# Tracing antibody substitutions against an archaeal TFIIS-type protein

The target was a TFIIS-type domain-containing protein from Archaea: MVREKLNTRNRISNWMKVATREQVIRALRKVFEENRVISSQKRLRELVSSYLKKGEEVYHVSEERLRKLAIKEKLATVEIYSREGNPEKILAKCPVCGSNLDKIKNLTIWGGEVTIEYVCQTCGYWSGKKKRIPTKYVFHALSR

The starting antibody Fv, with heavy (H:) and light (L:) chains each numbered sequentially, was: VH: QVQLQESGPGLVKPSETLSLTCTVSGYSITSDYHWNWIRQPFGKGLEWMGYINYEGITLFNPSLKNRVTISRDTSKNQFSLKLSSVTAADTAVYYCARTTERRAMAYWGQGTTVTVSS VL: DIQMTQSPSSLSASVGDRVTITCRASQDLKVFFNWYQQKPGKAPKLLIYYISRLESGVPSRFSGSGSGTDYTFTISSLQPEDIATYFCQQSGIFLRTFGGGTKLEIK

This is the structural model for those sequences.
Amino acid sequence: MVREKLNTRNRISNWMKVATREQVIRALRKVFEENRVISSQKRLRELVSSYLKKGEEVYHVSEERLRKLAIKEKLATVEIYSREGNPEKILAKCPVCGSNLDKIKNLTIWGGEVTIEYVCQTCGYWSGKKKRIPTKYVFHALSR
Amino acid sequence: QVQLQESGPGLVKPSETLSLTCTVSGYSITSDYHWNWIRQPFGKGLEWMGYINYEGITLFNPSLKNRVTISRDTSKNQFSLKLSSVTAADTAVYYCARTTERRAMAYWGQGTTVTVSS
Amino acid sequence: DIQMTQSPSSLSASVGDRVTITCRASQDLKVFFNWYQQKPGKAPKLLIYYISRLESGVPSRFSGSGSGTDYTFTISSLQPEDIATYFCQQSGIFLRTFGGGTKLEIK
Repeated sequence: MVREKLNTRNRISNWMKVATREQVIRALRKVFEENRVISSQKRLRELVSSYLKKGEEVYHVSEERLRKLAIKEKLATVEIYSREGNPEKILAKCPVCGSNLDKIKNLTIWGGEVTIEYVCQTCGYWSGKKKRIPTKYVFHALSR
Repeated sequence: QVQLQESGPGLVKPSETLSLTCTVSGYSITSDYHWNWIRQPFGKGLEWMGYINYEGITLFNPSLKNRVTISRDTSKNQFSLKLSSVTAADTAVYYCARTTERRAMAYWGQGTTVTVSS
Repeated sequence: DIQMTQSPSSLSASVGDRVTITCRASQDLKVFFNWYQQKPGKAPKLLIYYISRLESGVPSRFSGSGSGTDYTFTISSLQPEDIATYFCQQSGIFLRTFGGGTKLEIK
């Protein structure tokens, strides 16, 4: 339910709340304890939203936030499927997890350096001279 | 399924150039991934030599410095290794291998032995 | 350059034993850490990628763990067919660096 307000008394101020970081992390931990493989961002969000709906409160959480927190908090690894995109751009941040990208360089025949790839050491995303566009994420729970 | 097969001379004289070819079937070397050369001296560990990726970009192990060249023939779906100025220390089994999206080498050729001897 | 120190260099164990092999890296490897098995006369075979993920078809007695600079490979109950040399590998930026290997033998 996506509404700011019901305008009658005692019914409510907000239909949806934004979950705190700690609430999301707790929900993610539970979801990954119960589900060793989650085959899409949509499914991950469905499971987390179901867990966060305790009692009468309904929480909104984006797929992107869930993905980034799951990786950052080391709750899951992600299997990334991608396609080649166009045009080339300088990448500052990983489009999957938001971490800094490492640049892989080679020397030119004139003695200078050229960036030939970008690699995310956190999640395994990588890009060549053309941007790689993520198309699917499969989440693998990290075992205890 | 993806298969890689190394081929080339088994014997190379010192100071000459070692030349090997990896023939790939079941997947186009221009579609994706990194296409690697790895060697293993007898009774010793594995040494990554370099790759050529699906875009044709190469990266070489700095320990081999200017001696390594990797190229491809996309019409034959092959990529090749040249190692110049060889010595007895270059005697090894040579493998070609392809990475996955996870940058792990899941597909290997059977290996070919190259001996450097007069 | 990333240096990989794998230990022990050789190991003898009995069938049914729990076997542990370690690998230490000169810097944090994040997620790009793999384990390979190589039987005599054969090419290496990928067992574990992303530190702890089993490659398809790999028996569940094999496992990996670790973080930062320290990584562990475990065989929970050694089988006769596990005689091989095992290699750790980093596959991060620039280089693909292998550890020196651990030769595993049955007593």

Every structure and binding outcome here came from prediction, and nothing was measured.

## Candidate 1

Carrying H:Thr58→Asp and L:Gly92→Met, the binder was predicted to attach less firmly than the starting design, which remained the reference. H:Thr58 had made a backbone hydrogen bond to the target's Asn106, while L:Gly92 grazed Gln121. The candidate could not be placed reliably, leaving the cause unclear.

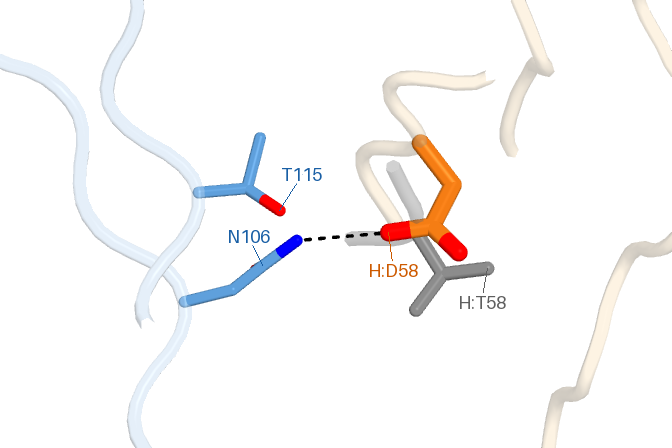
H:Thr58→Asp near Asn106 and Thr115, with the old side chain gray, the new one orange and target residues blue. These views use one predicted model apiece and draw its polar contacts as dashes; the text follows the consensus of the predictions, so the two can differ.

## Candidate 2

Carrying H:Asn53→Asp and L:Phe32→Gly, the binder formed a far weaker predicted interaction than the reference. H:Asn53 had no consistent contact, but L:Phe32, in the first light-chain loop, had rested against Val119, Gln121 and Gly124. Losing that ring plausibly hurt, although no dependable pose emerged and the added charge may also have mattered.

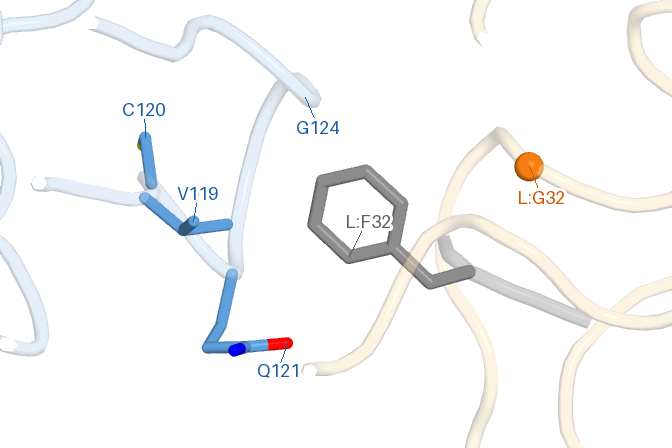
L:Phe32→Gly beside Val119, Cys120, Gln121 and Gly124.

## Candidate 3

Here H:Ile57→Arg and L:Tyr50→Asn raised predicted binding, and the candidate became the reference. In the second heavy-chain loop, H:Arg57 lay against Ile116 and Lys129 as isoleucine had, and nearby H:Glu55 gained packing on Gly128. L:Asn50 gave up tyrosine's faint contacts with Val78, Cys123 and Gly124. These small shifts did not clearly explain the gain.

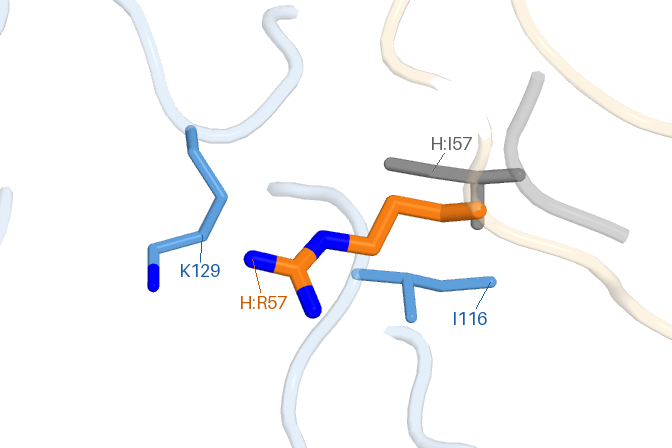
H:Ile57→Arg with Ile116 and Lys129.

## Candidate 4

Setting H:Glu55→Ser and H:Arg57→Lys against the reference, the predictions favored the reference by a wide margin. Despite the like-charged Glu84 nearby, H:Glu55 had packed against Gly128 and Lys129 and hydrogen-bonded to the backbone of Lys129 and Lys130. Serine may have been too short to do likewise, but the pose was uncertain and H:Arg57's contacts were also at stake.

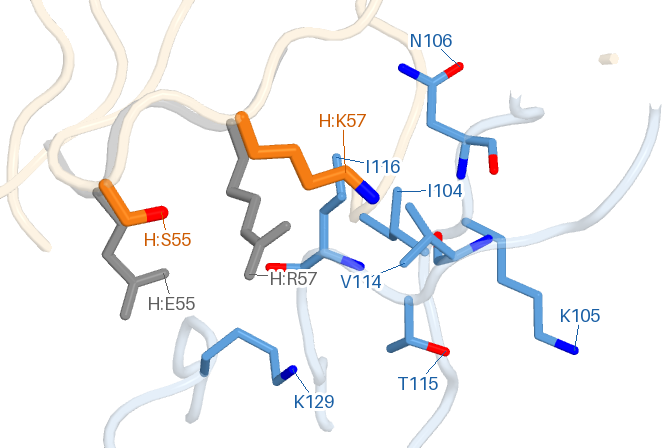
H:Glu55→Ser and H:Arg57→Lys laid onto the earlier design's pose, near Asn106, Ile116 and Lys129.

## Candidate 5

As a result of H:Arg57→Val and L:Val31→Asn, predicted affinity decreased. H:Arg57 had leaned on Ile116 and Lys129, whereas L:Val31 only brushed Gln121, Thr122 and Gly124. Valine's shorter reach was one possible cause, though no trustworthy pose was available to check it.

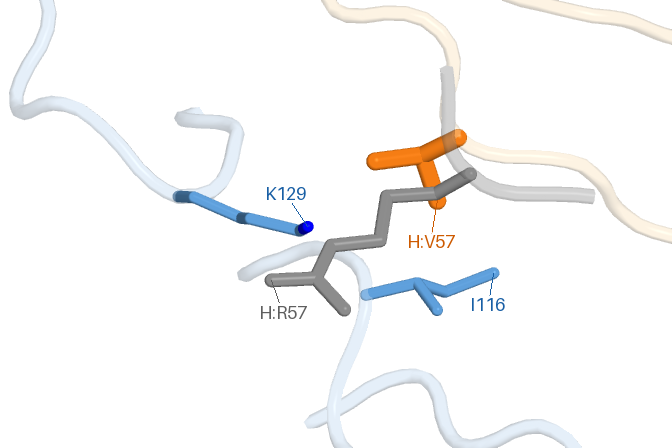
H:Arg57→Val next to Ile116 and Lys129.

## Candidate 6

Modeling suggested that, upon H:Asp32→Ser and L:Phe32→Leu, the binder roughly retained its affinity, so the reference stayed. The salt bridge from H:Asp32 to Arg132 became a hydrogen bond, and L:Leu32 only skimmed Val119 and Gly124. Meanwhile H:Glu101 picked up a salt bridge to Arg132 and a hydrogen bond to Ser82, perhaps compensating.

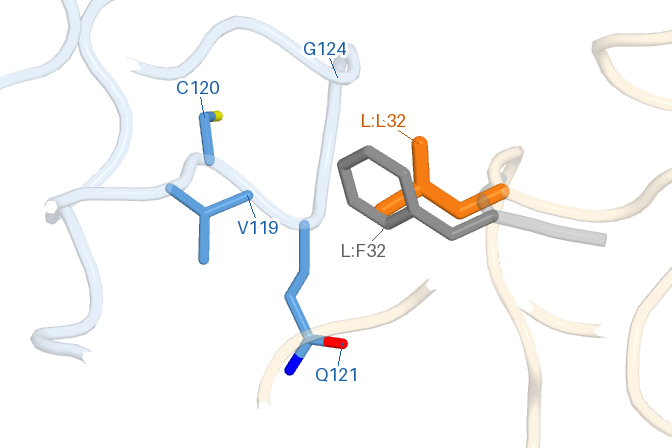
L:Phe32→Leu among Val119, Cys120, Gln121 and Gly124.

## Candidate 7

With H:Asn53→Leu and H:Glu55→Asp, the binder was expected to attach about as firmly as the reference, which was kept. H:Leu53 packed against Trp126, where asparagine had just grazed Ile116 and Glu117. The shorter H:Asp55 held on to Lys129 but lost Gly128 and Lys130, while H:Arg57 gained hydrogen bonds to the backbone of Thr115 and Ile116. Gains and losses apparently balanced.

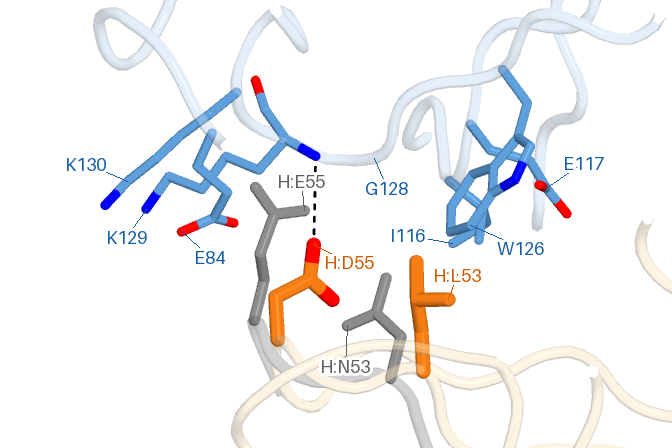
H:Glu55→Asp and H:Asn53→Leu with Glu117, Trp126, Gly128, Lys129 and Lys130.

## Candidate 8

Carrying L:Asn50→Tyr and L:Arg53→Asn, the binder formed a far stronger modeled interaction and became the reference. Both substitutions lay in the second light-chain loop. The restored tyrosine packed against Thr77, where asparagine had found no steady partner. L:Asn53 traded arginine's hydrogen bond to His140 for one to Thr77, while still resting on His140. The pair seemed to work together, with a ring covering the threonine and a compact amide bonding to it.

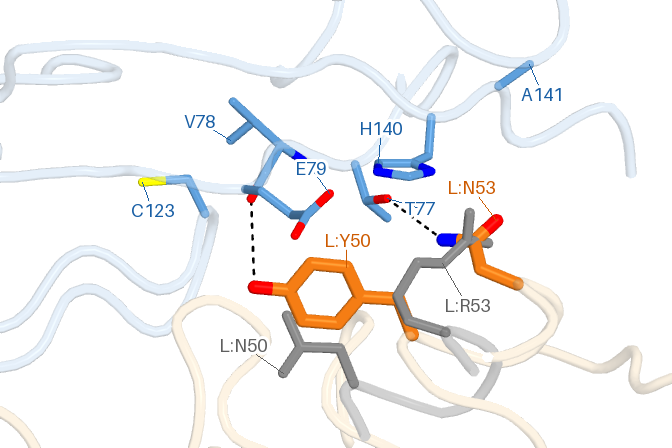
L:Arg53→Asn and L:Asn50→Tyr around Thr77, Val78, Glu79 and His140.

## Candidate 9

Here L:Phe32→Leu and L:Tyr50→Met kept predicted binding about steady, and neither was carried forward. L:Leu32 retained packing on Gly124 but not Gln121, and L:Met50 only brushed Thr77, Val78 and Cys123. New packing of L:Val31 on Cys123 and H:Arg103 on Trp126 may have helped. Neither ring appeared essential when a sizable nonpolar side chain replaced it.

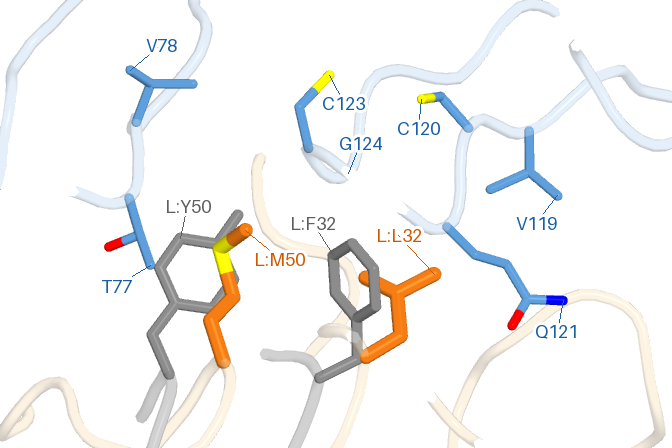
L:Phe32→Leu and L:Tyr50→Met near Thr77, Val78, Gln121, Cys123 and Gly124.

## Candidate 10

Between H:Tyr51→Phe with L:Ile93→Arg and the reference, the computed advantage went to the reference. Without its hydroxyl, H:Phe51 lost the hydrogen bond to Glu117 and packed against Ile116 instead. L:Arg93 exchanged isoleucine's packing on Gln121 for a salt bridge to Asp102. That bridge seemingly did not repay the losses, which included H:Leu59's contact with Ile104.

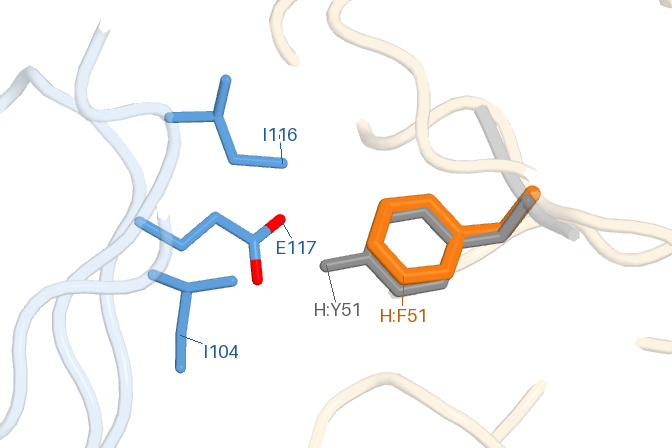
H:Tyr51→Phe beside Ile104, Ile116 and Glu117.

## Candidate 11

After H:Ser31→Gln and H:Arg102→Trp, predicted affinity roughly held, leaving the reference in place. H:Gln31 dropped serine's marginal contact with Arg132. In the third heavy-chain loop, H:Trp102 packed against Glu79 as arginine had, but could form no salt bridge. Covering Glu79 may have been enough, or new contacts from H:Tyr54 and H:Glu55 to Lys130 may have offset the loss.

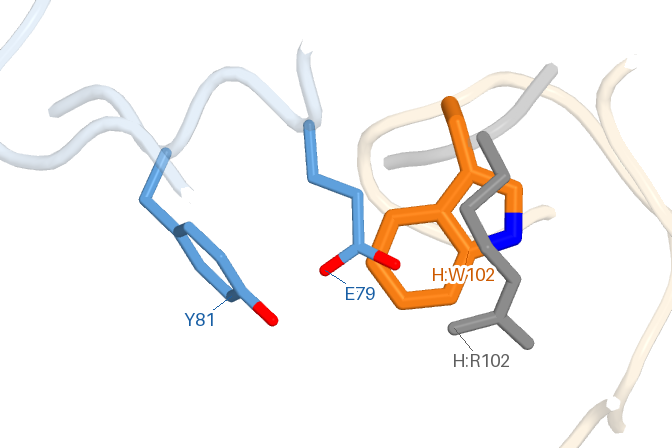
H:Arg102→Trp with Glu79 and Tyr81.

## Candidate 12

Modeling suggested that, upon H:Thr58→Ser and L:Lys30→Leu, the binder kept about the same affinity, and the reference stood. H:Ser58 preserved the hydrogen bond to Asn106, which used the binder's backbone and so needed no threonine methyl group. L:Leu30 packed against Gln121, which lysine had only grazed, but L:Phe32 lost its contact there and L:Asn53 lost its bond to Thr77.

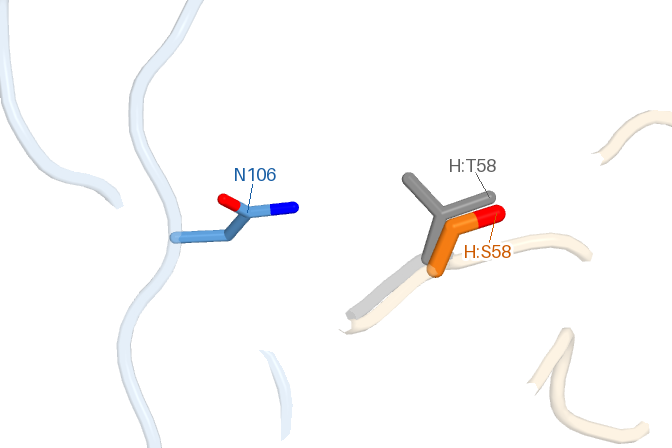
H:Thr58→Ser next to Asn106.

## Candidate 13

Carrying L:Lys30→Asn and L:Gly92→Tyr, the binder was predicted to attach more firmly, making this the new reference. Both positions had previously made only glancing contact. L:Asn30 now hydrogen-bonded to the backbone of Gln121 and Thr122, while L:Tyr92 packed against Gln121 and bonded to it through its own backbone. H:Arg103 added hydrogen bonds to Gln121 and the Cys120 backbone. This network around a target loop probably explained the gain, though neither substitution was tested alone.

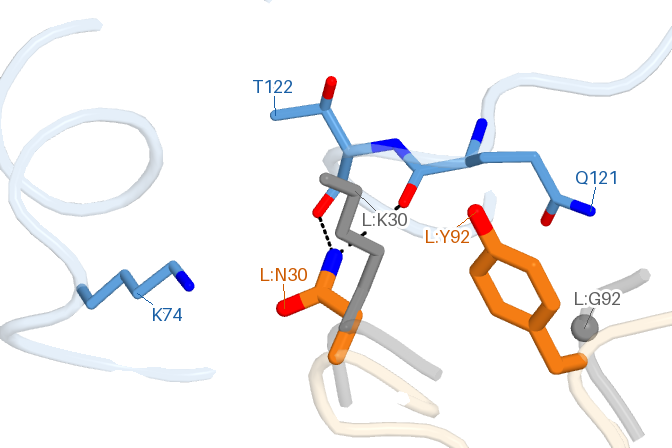
L:Lys30→Asn and L:Gly92→Tyr near Lys74, Gln121 and Thr122.

## Candidate 14

With H:Tyr33→His and L:Phe32→Gly, the predicted interaction was weaker than that of the reference. H:Tyr33 had only brushed Trp126, but L:Phe32 had covered Gln121, Cys123 and Gly124, and neither replacement made steady contact. H:Ser31 and H:Asp32 also loosened their hold on Arg132. As in candidate 2, removing the ring outright was a likely contributor.

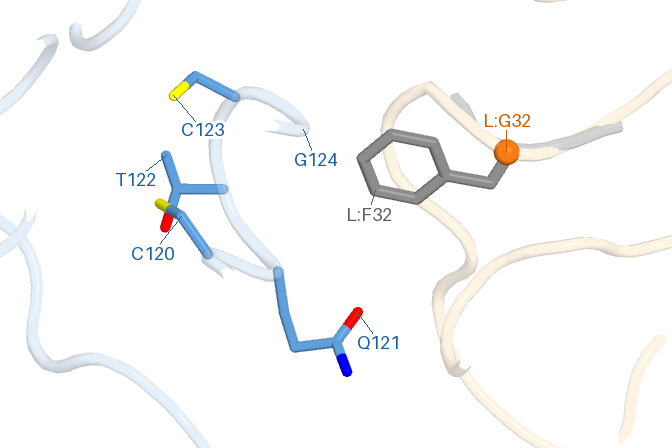
L:Phe32→Gly beside Cys120, Gln121, Thr122, Cys123 and Gly124.

## What the target wants from a binder

Candidate 13 was the best overall, with a confidently modeled interface and far better predicted binding than the start. It carried H:Ile57→Arg, L:Lys30→Asn, L:Arg53→Asn and L:Gly92→Tyr.

Its sequence was: VH: QVQLQESGPGLVKPSETLSLTCTVSGYSITSDYHWNWIRQPFGKGLEWMGYINYEGRTLFNPSLKNRVTISRDTSKNQFSLKLSSVTAADTAVYYCARTTERRAMAYWGQGTTVTVSS VL: DIQMTQSPSSLSASVGDRVTITCRASQDLNVFFNWYQQKPGKAPKLLIYYISNLESGVPSRFSGSGSGTDYTFTISSLQPEDIATYFCQQSYIFLRTFGGGTKLEIK

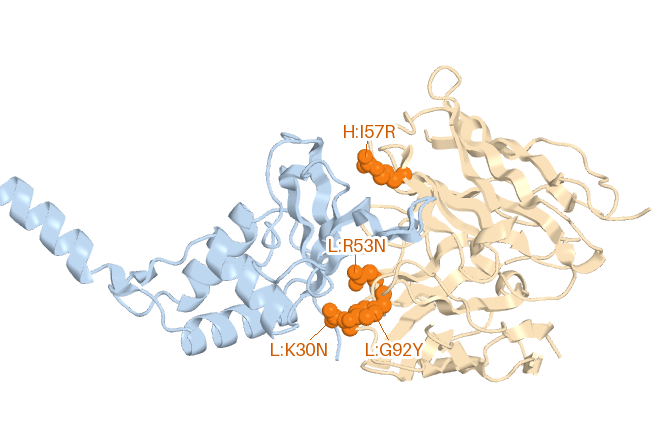
The final complex, with the target pale blue, the binder pale orange and side chains that differ from the start as orange spheres.

On the light chain, the predictions favored a close grip on two patches. Around Gln121, that meant a small hydrogen-bonding amide at L:30, tyrosine at L:92 and a bulky nonpolar residue at L:32, supported by H:Arg103. Around Thr77 and His140, it meant asparagine at L:53 beside tyrosine, or alternatively methionine, at L:50.

On the heavy chain, they favored hydrogen-bonding partners for Glu117, notably H:His34 and H:Tyr51, an acidic residue at H:55 reaching the Lys129 backbone, and arginine at H:57 against Ile116. Threonine or serine suited H:58, next to Asn106. The salt bridges from H:Asp32 to Arg132 and H:Arg102 to Glu79 each appeared replaceable when other contacts formed.

The predictions argued most consistently against glycine at L:32. Phenylalanine at H:51, serine at H:55, lysine or valine at H:57 and aspartate at H:58 also appeared in candidates with weaker predicted binding. Each came with a second substitution, so these remain cautions rather than isolated effects.